# Side-chain preferences of a minibinder against a DUF695 protein

The target is a DUF695 domain-containing protein from Pseudomonadota.

Target sequence: MNPNSTSARSWGTVVTHSDEMAIIYRYVDTFHDDWDLSSQPDRIIIAWRYEDETGMPSPNEREHMEELEVALAPVVEEEGFATLALVSTGENLREWIYYTQSGEEFFNRLNTALAPRPKFPIEIRSAADPAWSTYAGFMAALPQG

Starting binder sequence: KVTVTIYKNKEKTEEEREALEQVSKGEKKNVEAEDVEVYEDEEFEEIAKEIVRDARYGSNSHQ

Folding the sequences together gives this model.
Amino acid sequence: MNPNSTSARSWGTVVTHSDEMAIIYRYVDTFHDDWDLSSQPDRIIIAWRYEDETGMPSPNEREHMEELEVALAPVVEEEGFATLALVSTGENLREWIYYTQSGEEFFNRLNTALAPRPKFPIEIRSAADPAWSTYAGFMAALPQG
Amino acid sequence: KVTVTIYKNKEKTEEEREALEQVSKGEKKNVEAEDVEVYEDEEFEEIAKEIVRDARYGSNSHQ
Repeated sequence: MNPNSTSARSWGTVVTHSDEMAIIYRYVDTFHDDWDLSSQPDRIIIAWRYEDETGMPSPNEREHMEELEVALAPVVEEEGFATLALVSTGENLREWIYYTQSGEEFFNRLNTALAPRPKFPIEIRSAADPAWSTYAGFMAALPQG
Repeated sequence: KVTVTIYKNKEKTEEEREALEQVSKGEKKNVEAEDVEVYEDEEFEEIAKEIVRDARYGSNSHQ
């Protein structure tokens, strides 16, 4: 069994909506019971800033973002190397939050996967977060009924 | 006033996410949701934005 595979995660969607703007969060709602978070102590955020009057990406921009996701996901997620935990979209910014075994190797894999492609307008940051505090804080903040 | 809508029952496909992204007012007429919860929660929006912002700026060492 591959505990860190895509089938080992269930996803949820939350939309926050103020009077004028929305933000859509995709997040892992449930990990399989044997998921080992401690193996991925480095947090990566990939940020893509776009321009749209609505605050949301246009269809063409979304297609371009999907090209990044399709190219990157199999390379960084194989064998449990990294896990996508949270994606935030809105206010002209889409951000992917990964947890990975090594931020340095994540950069290496990302560069290799994207090398044959035109440049994506992304900024990437890494920090140690062995407790997954960013993800845990998001989950703790979700409204409960 | 901040409305928080939680879609609890399933992973959204790319097509479903596109539909949500195109709804400018947060109305859910196109979503016949079975397990949708709606809250007014200004604090969640504040916390969620701060968490993501802190990840973006707080510990950047690989620019």

All structures and outcomes below are predictions from a structural model, plausible but unverified by measurement.

## The binder's tail and the target's C-terminal region

The mutation S59V, in the binder's tail loop, leaves the score about level with the starting design, which remains the running best. Serine only grazes target S126 and A127, and valine finds no stable partner, so neither seems to contribute much.

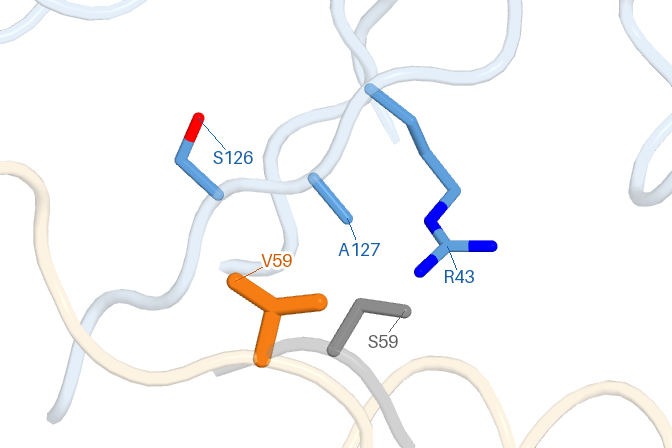
S59V, with the old side chain in gray, the new one in orange and target R43, S126 and A127 in blue. Here and below, any dashes link polar atoms that lie close in one sampled model; the text goes by what most predictions agree on, which may be fewer bonds.

F44V, in the binder's second helix, is predicted to impair binding. Phenylalanine rests against a largely hydrophobic patch formed by target V14, T16, F138, A141, L142 and P143. The mutant cannot be placed reliably on the target, perhaps because valine is too small to span this patch.

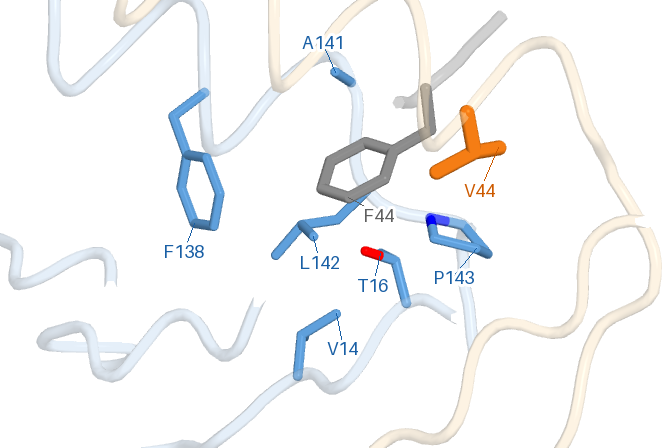
F44V with target V14, T16, F138, A141, L142 and P143.

Y39R, in the binder's second strand, is computed to be roughly neutral. Tyrosine lies along target P143, Q144 and G145 and hydrogen-bonds to the G145 backbone. Arginine keeps the P143 contact and bonds to the Q144 backbone instead, suggesting that another long, polar side chain can serve here.

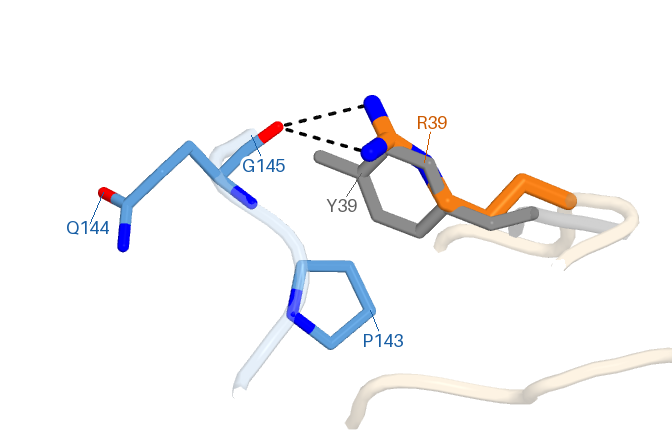
Y39R beside target P143, Q144 and G145.

## The binder's connecting loops and helix faces

The paired loop mutations K28R and K29A are superior by the score, and both enter the running best. Neither position holds a steady target contact before or after, although elsewhere binder R53 gains a hydrogen bond to the backbone of target S88. Local contacts do not explain the gain, and neither mutation can be credited alone.

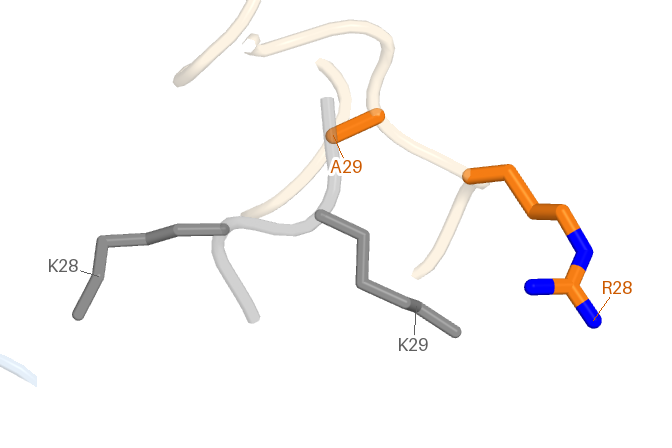
K28R and K29A, with the old binder laid onto the new pose and no target residue near enough to draw.

Together, A48G and I51V in the second helix are expected to reduce affinity. Alanine sits against target Y25 and F138, whereas glycine only brushes Y25; valine keeps isoleucine's contact with target T134 but loses G137. Binder R53 also lets go of target S88. Thinner packing and glycine's low helix propensity are both plausible causes.

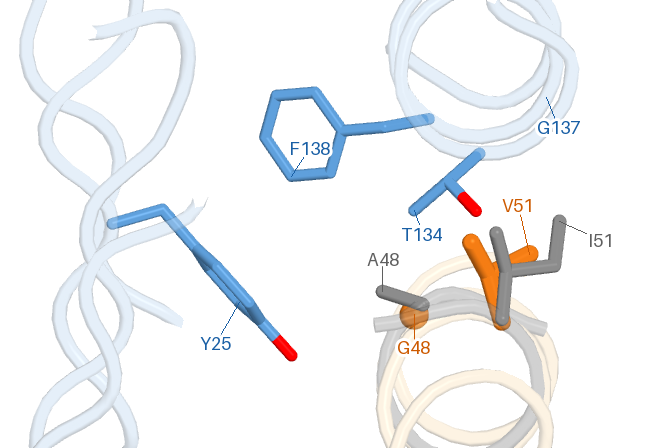
A48G and I51V with target Y25, T134, G137 and F138.

T13S, in the loop before the binder's first helix, makes little difference to the score. Neither residue engages the target steadily in this comparison, so the lost methyl group appears dispensable.

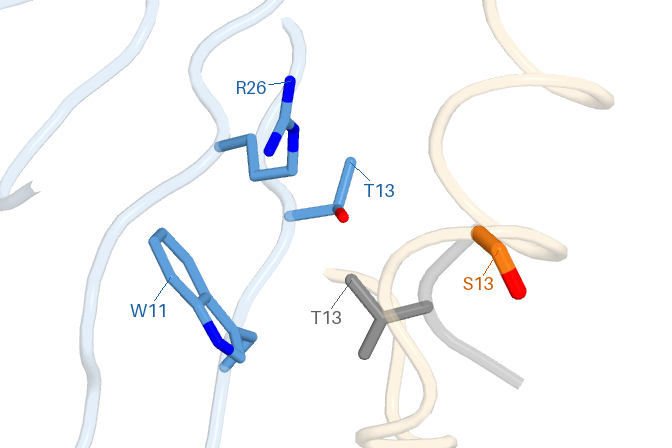
Binder mutation T13S near target W11, T13 and R26.

L20W, in the first helix, is computed to be unfavorable. Leucine makes a hydrophobic contact with target I24, while the mutant has no dependable binding mode. The bulky, rigid indole may not fit the space available.

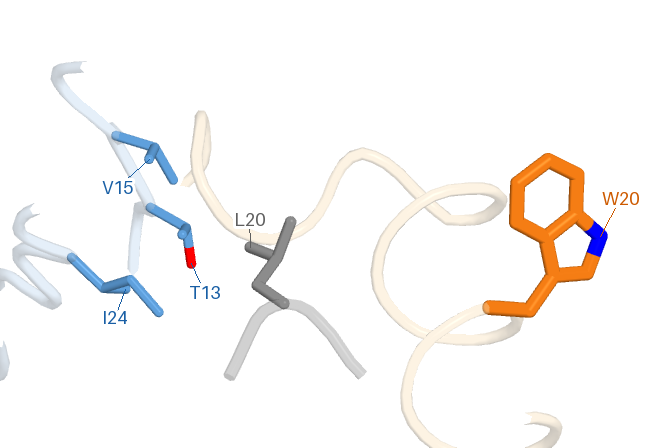
L20W laid onto the earlier design's pose, with target T13, V15 and I24.

## Around the target's P143

The second-helix mutant F44I is far inferior by the score. It gives up the ring that links target V14 and T16 to the segment from F138 to P143, and its placement becomes uncertain. As with valine, a branched aliphatic group seems a poor substitute, however hydrophobic.

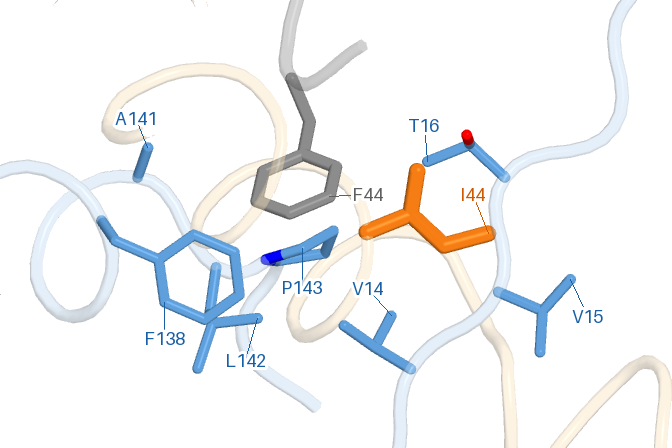
F44I laid onto the earlier design's pose, with target V14, V15, T16, F138, A141, L142 and P143.

Y39T, in the second strand, is predicted to impair binding severely. With tyrosine's contacts to target P143, Q144 and G145 removed, no trustworthy complex emerges. Since arginine is tolerated, threonine probably fails for lack of reach more than for lack of a ring.

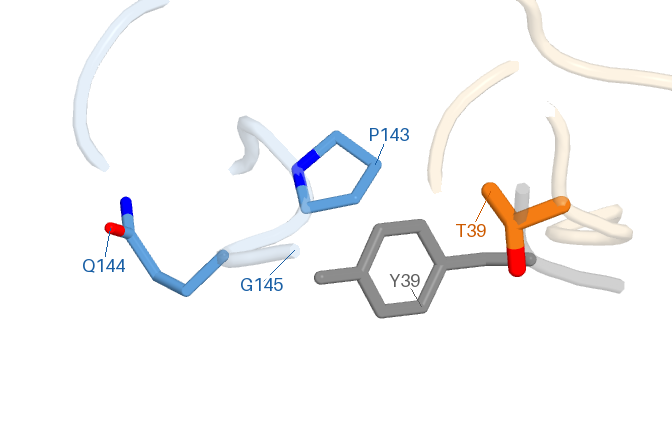
Y39T with target P143, Q144 and G145.

## The target's sheet and neighboring helices

Combining L20R in the first helix with V52M in the second leaves predicted binding about unchanged. Arginine loses leucine's contact with target I24. Methionine keeps valine's contact with target L86 but exchanges Y25 and F138 for S88, E95 and I97, and the binder shifts on the target. Gains may offset losses, though the separate effects are unknown.

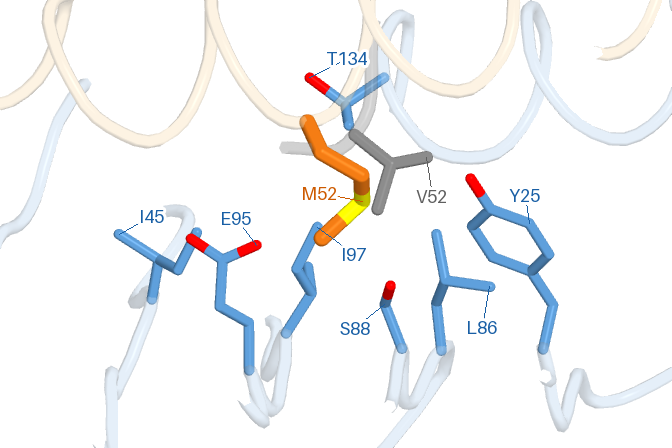
V52M with target Y25, I45, L86, S88, E95, I97 and T134.

N9S, in the binder's first strand, is expected to enhance affinity greatly and joins the running best. Asparagine has no lasting target contact, whereas serine forms a backbone-to-backbone hydrogen bond with target W11, extending the pairing along target H17, V15 and T13. Binder K8 also gains a salt bridge to target D29, and binder S24 a hydrogen bond to target R62. Because the W11 bond uses the main chain, the smaller side chain probably helps indirectly, by letting the strand settle closer.

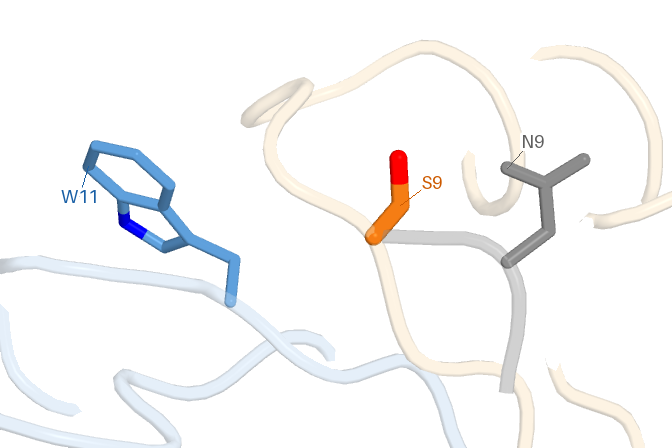
N9S beside target W11.

The mutant carrying D41L in the second strand and I51L in the second helix is computed to be strongly unfavorable. Binder L41 rests on target P143, which aspartate only skims, while binder L51 keeps target G137 but loses T134. Binder E45 also comes near the like-charged target E91. Lost packing and repulsion may both matter, but neither mutation is isolated.

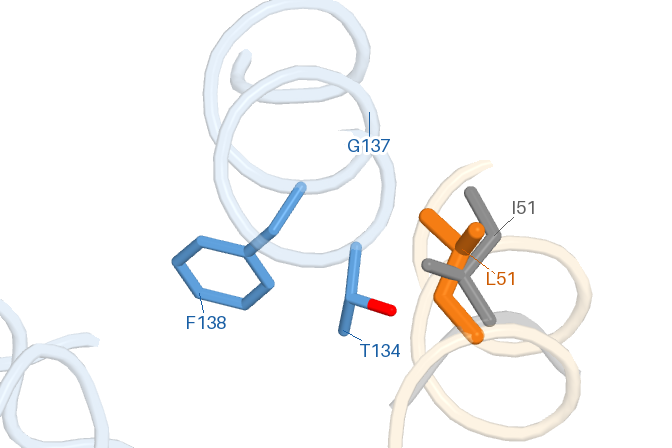
I51L with target T134, G137 and F138.

E15I, in the first helix, is predicted to improve binding and is carried forward. Both residues lie against target T13, and elsewhere binder R56 gains packing against target E95. Isoleucine may offer the threonine's methyl group a better nonpolar partner than glutamate does.

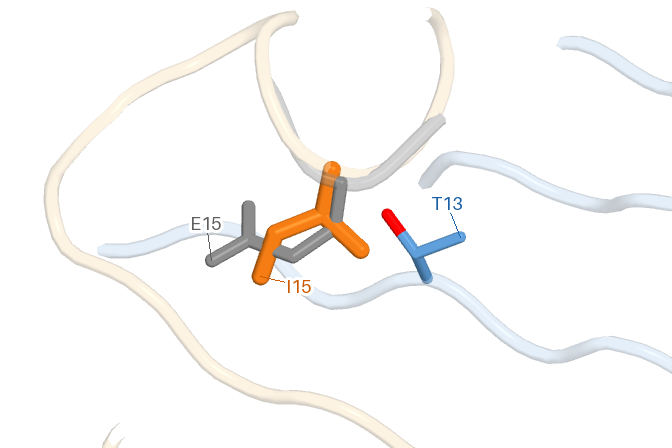
E15I beside target T13.

## The paired strand and its flanks

At the binder's N-terminus, K1E scores about the same as the running best. Both residues make only glancing contact with target H17, S18 and D19, which may be why reversing the charge matters so little.

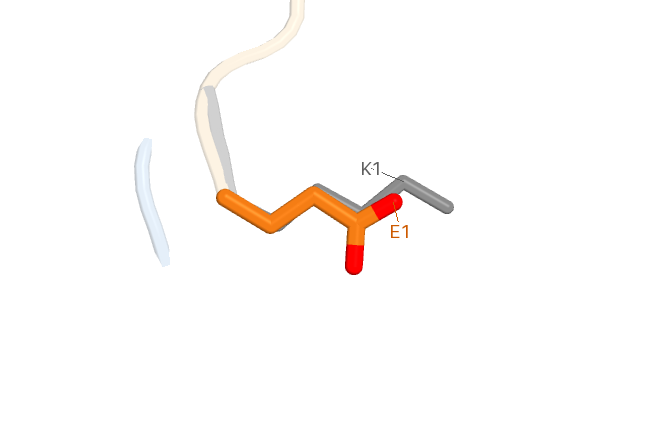
K1E, with no target residue near enough to draw.

F44L, in the second helix, is expected to reduce affinity. Of phenylalanine's broad contact patch, leucine retains only a faint touch on target P143. Along the helix, binder A48, K49 and I51 lose their respective contacts with target F138, I23 and T134, suggesting that the ring helps seat the whole helix.

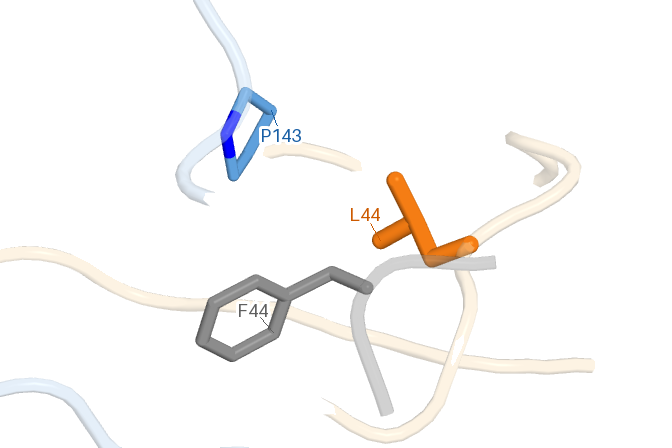
F44L with target P143, the old binder laid onto the new pose.

K12V, in the loop after the first strand, is markedly inferior by the score. Lysine lies against target W11 and forms salt bridges with target E69 and E77, despite the nearby positive charge of target R26. Valine touches target W11, G12 and R26 but cannot pair with a charge, and binder R17 also loses its salt bridge to target E66. The added packing apparently cannot make up for these losses.

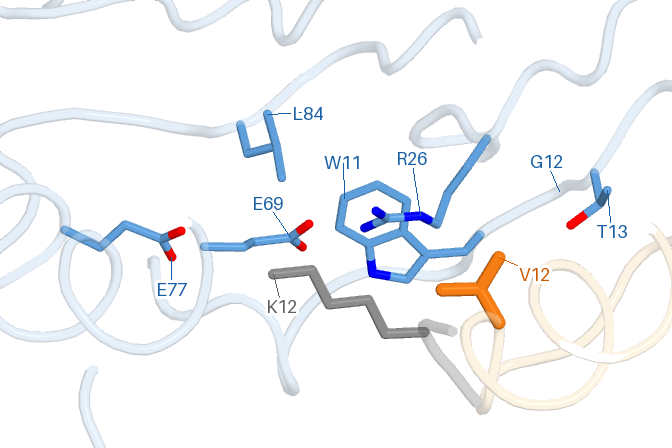
K12V with target W11, G12, T13, R26, E69, E77 and L84.

T3S, in the first strand, has no appreciable effect on predicted binding. The hydrogen bond to target H17 persists, as is reasonable for a bond made between two backbones.

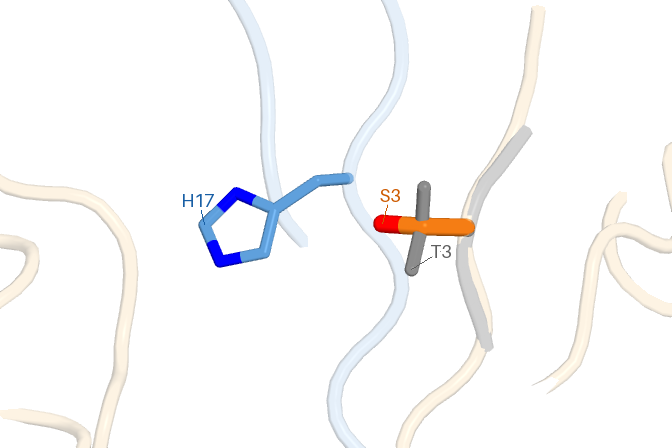
T3S beside target H17.

The loop mutation K12E is computed to be about neutral. Glutamate keeps the contact with target W11 and trades lysine's salt bridges to target E69 and E77 for one to target R26, while sitting near the like-charged E69. This mixed-charge site seems to offer a partner to either sign, which would explain why glutamate is tolerated and valine is not.

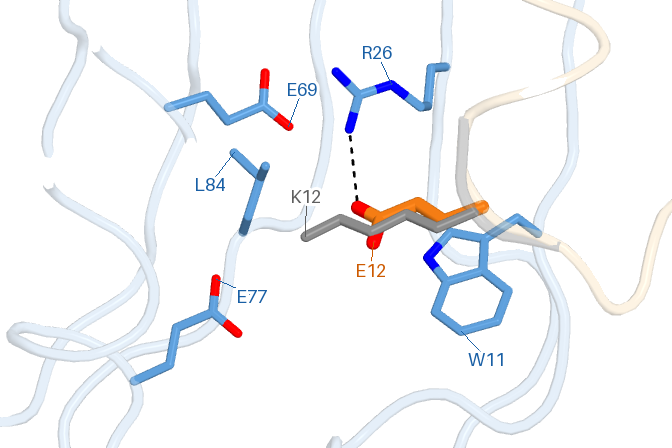
K12E with target W11, R26, E69, E77 and L84.

R28Y, in the loop after the first helix, is expected to leave affinity much as it is. In the running best, arginine now rests against target H17, and tyrosine does the same, so either appears adequate for this contact.

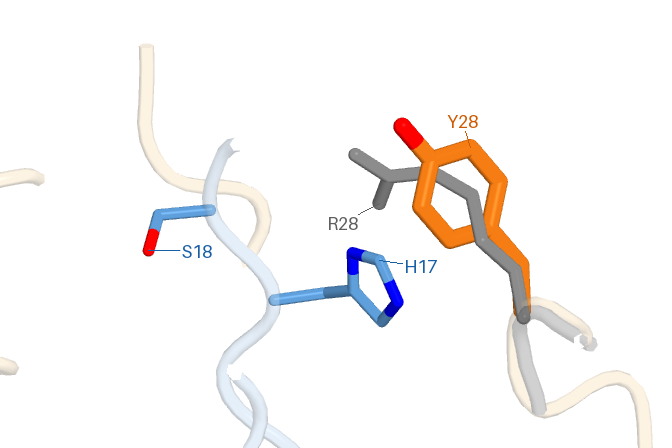
R28Y with target H17 and S18.

## The interface as a whole

The best design overall carries N9S, E15I, K28R and K29A, and is far superior to the start by the score.

Final binder sequence: KVTVTIYKSKEKTEIEREALEQVSKGERANVEAEDVEVYEDEEFEEIAKEIVRDARYGSNSHQ

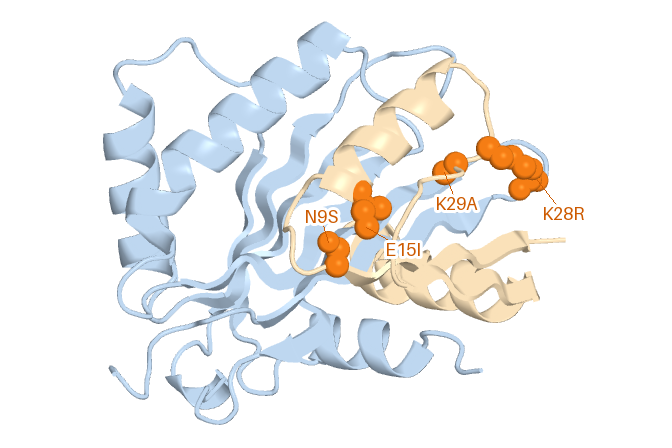
The final complex, with the target in pale blue, the binder in pale orange and side chains that differ from the start as orange spheres.

The predictions favor a binder whose first strand pairs through positions 3, 5, 7 and 9 with the backbone of target H17, V15, T13 and W11, with serine preferred to asparagine at 9. Nearby, they favor a long, charged side chain of either sign at binder position 12 and isoleucine at 15. Leucine suits position 20, and arginine at 28 with alanine at 29 is preferred to two lysines.

Against the target's C-terminal region, the predictions favor phenylalanine at binder position 44 and a long hydrogen-bonding residue, tyrosine or arginine, at 39. Binder A48 and I51 are best retained against target Y25, F138 and T134, although that evidence comes only from double mutants. Binder positions 1, 3, 13 and 59 tolerate the substitutions tried. The changes to avoid, by these predictions, are valine, isoleucine or leucine at 44, threonine at 39, valine at 12 and tryptophan at 20.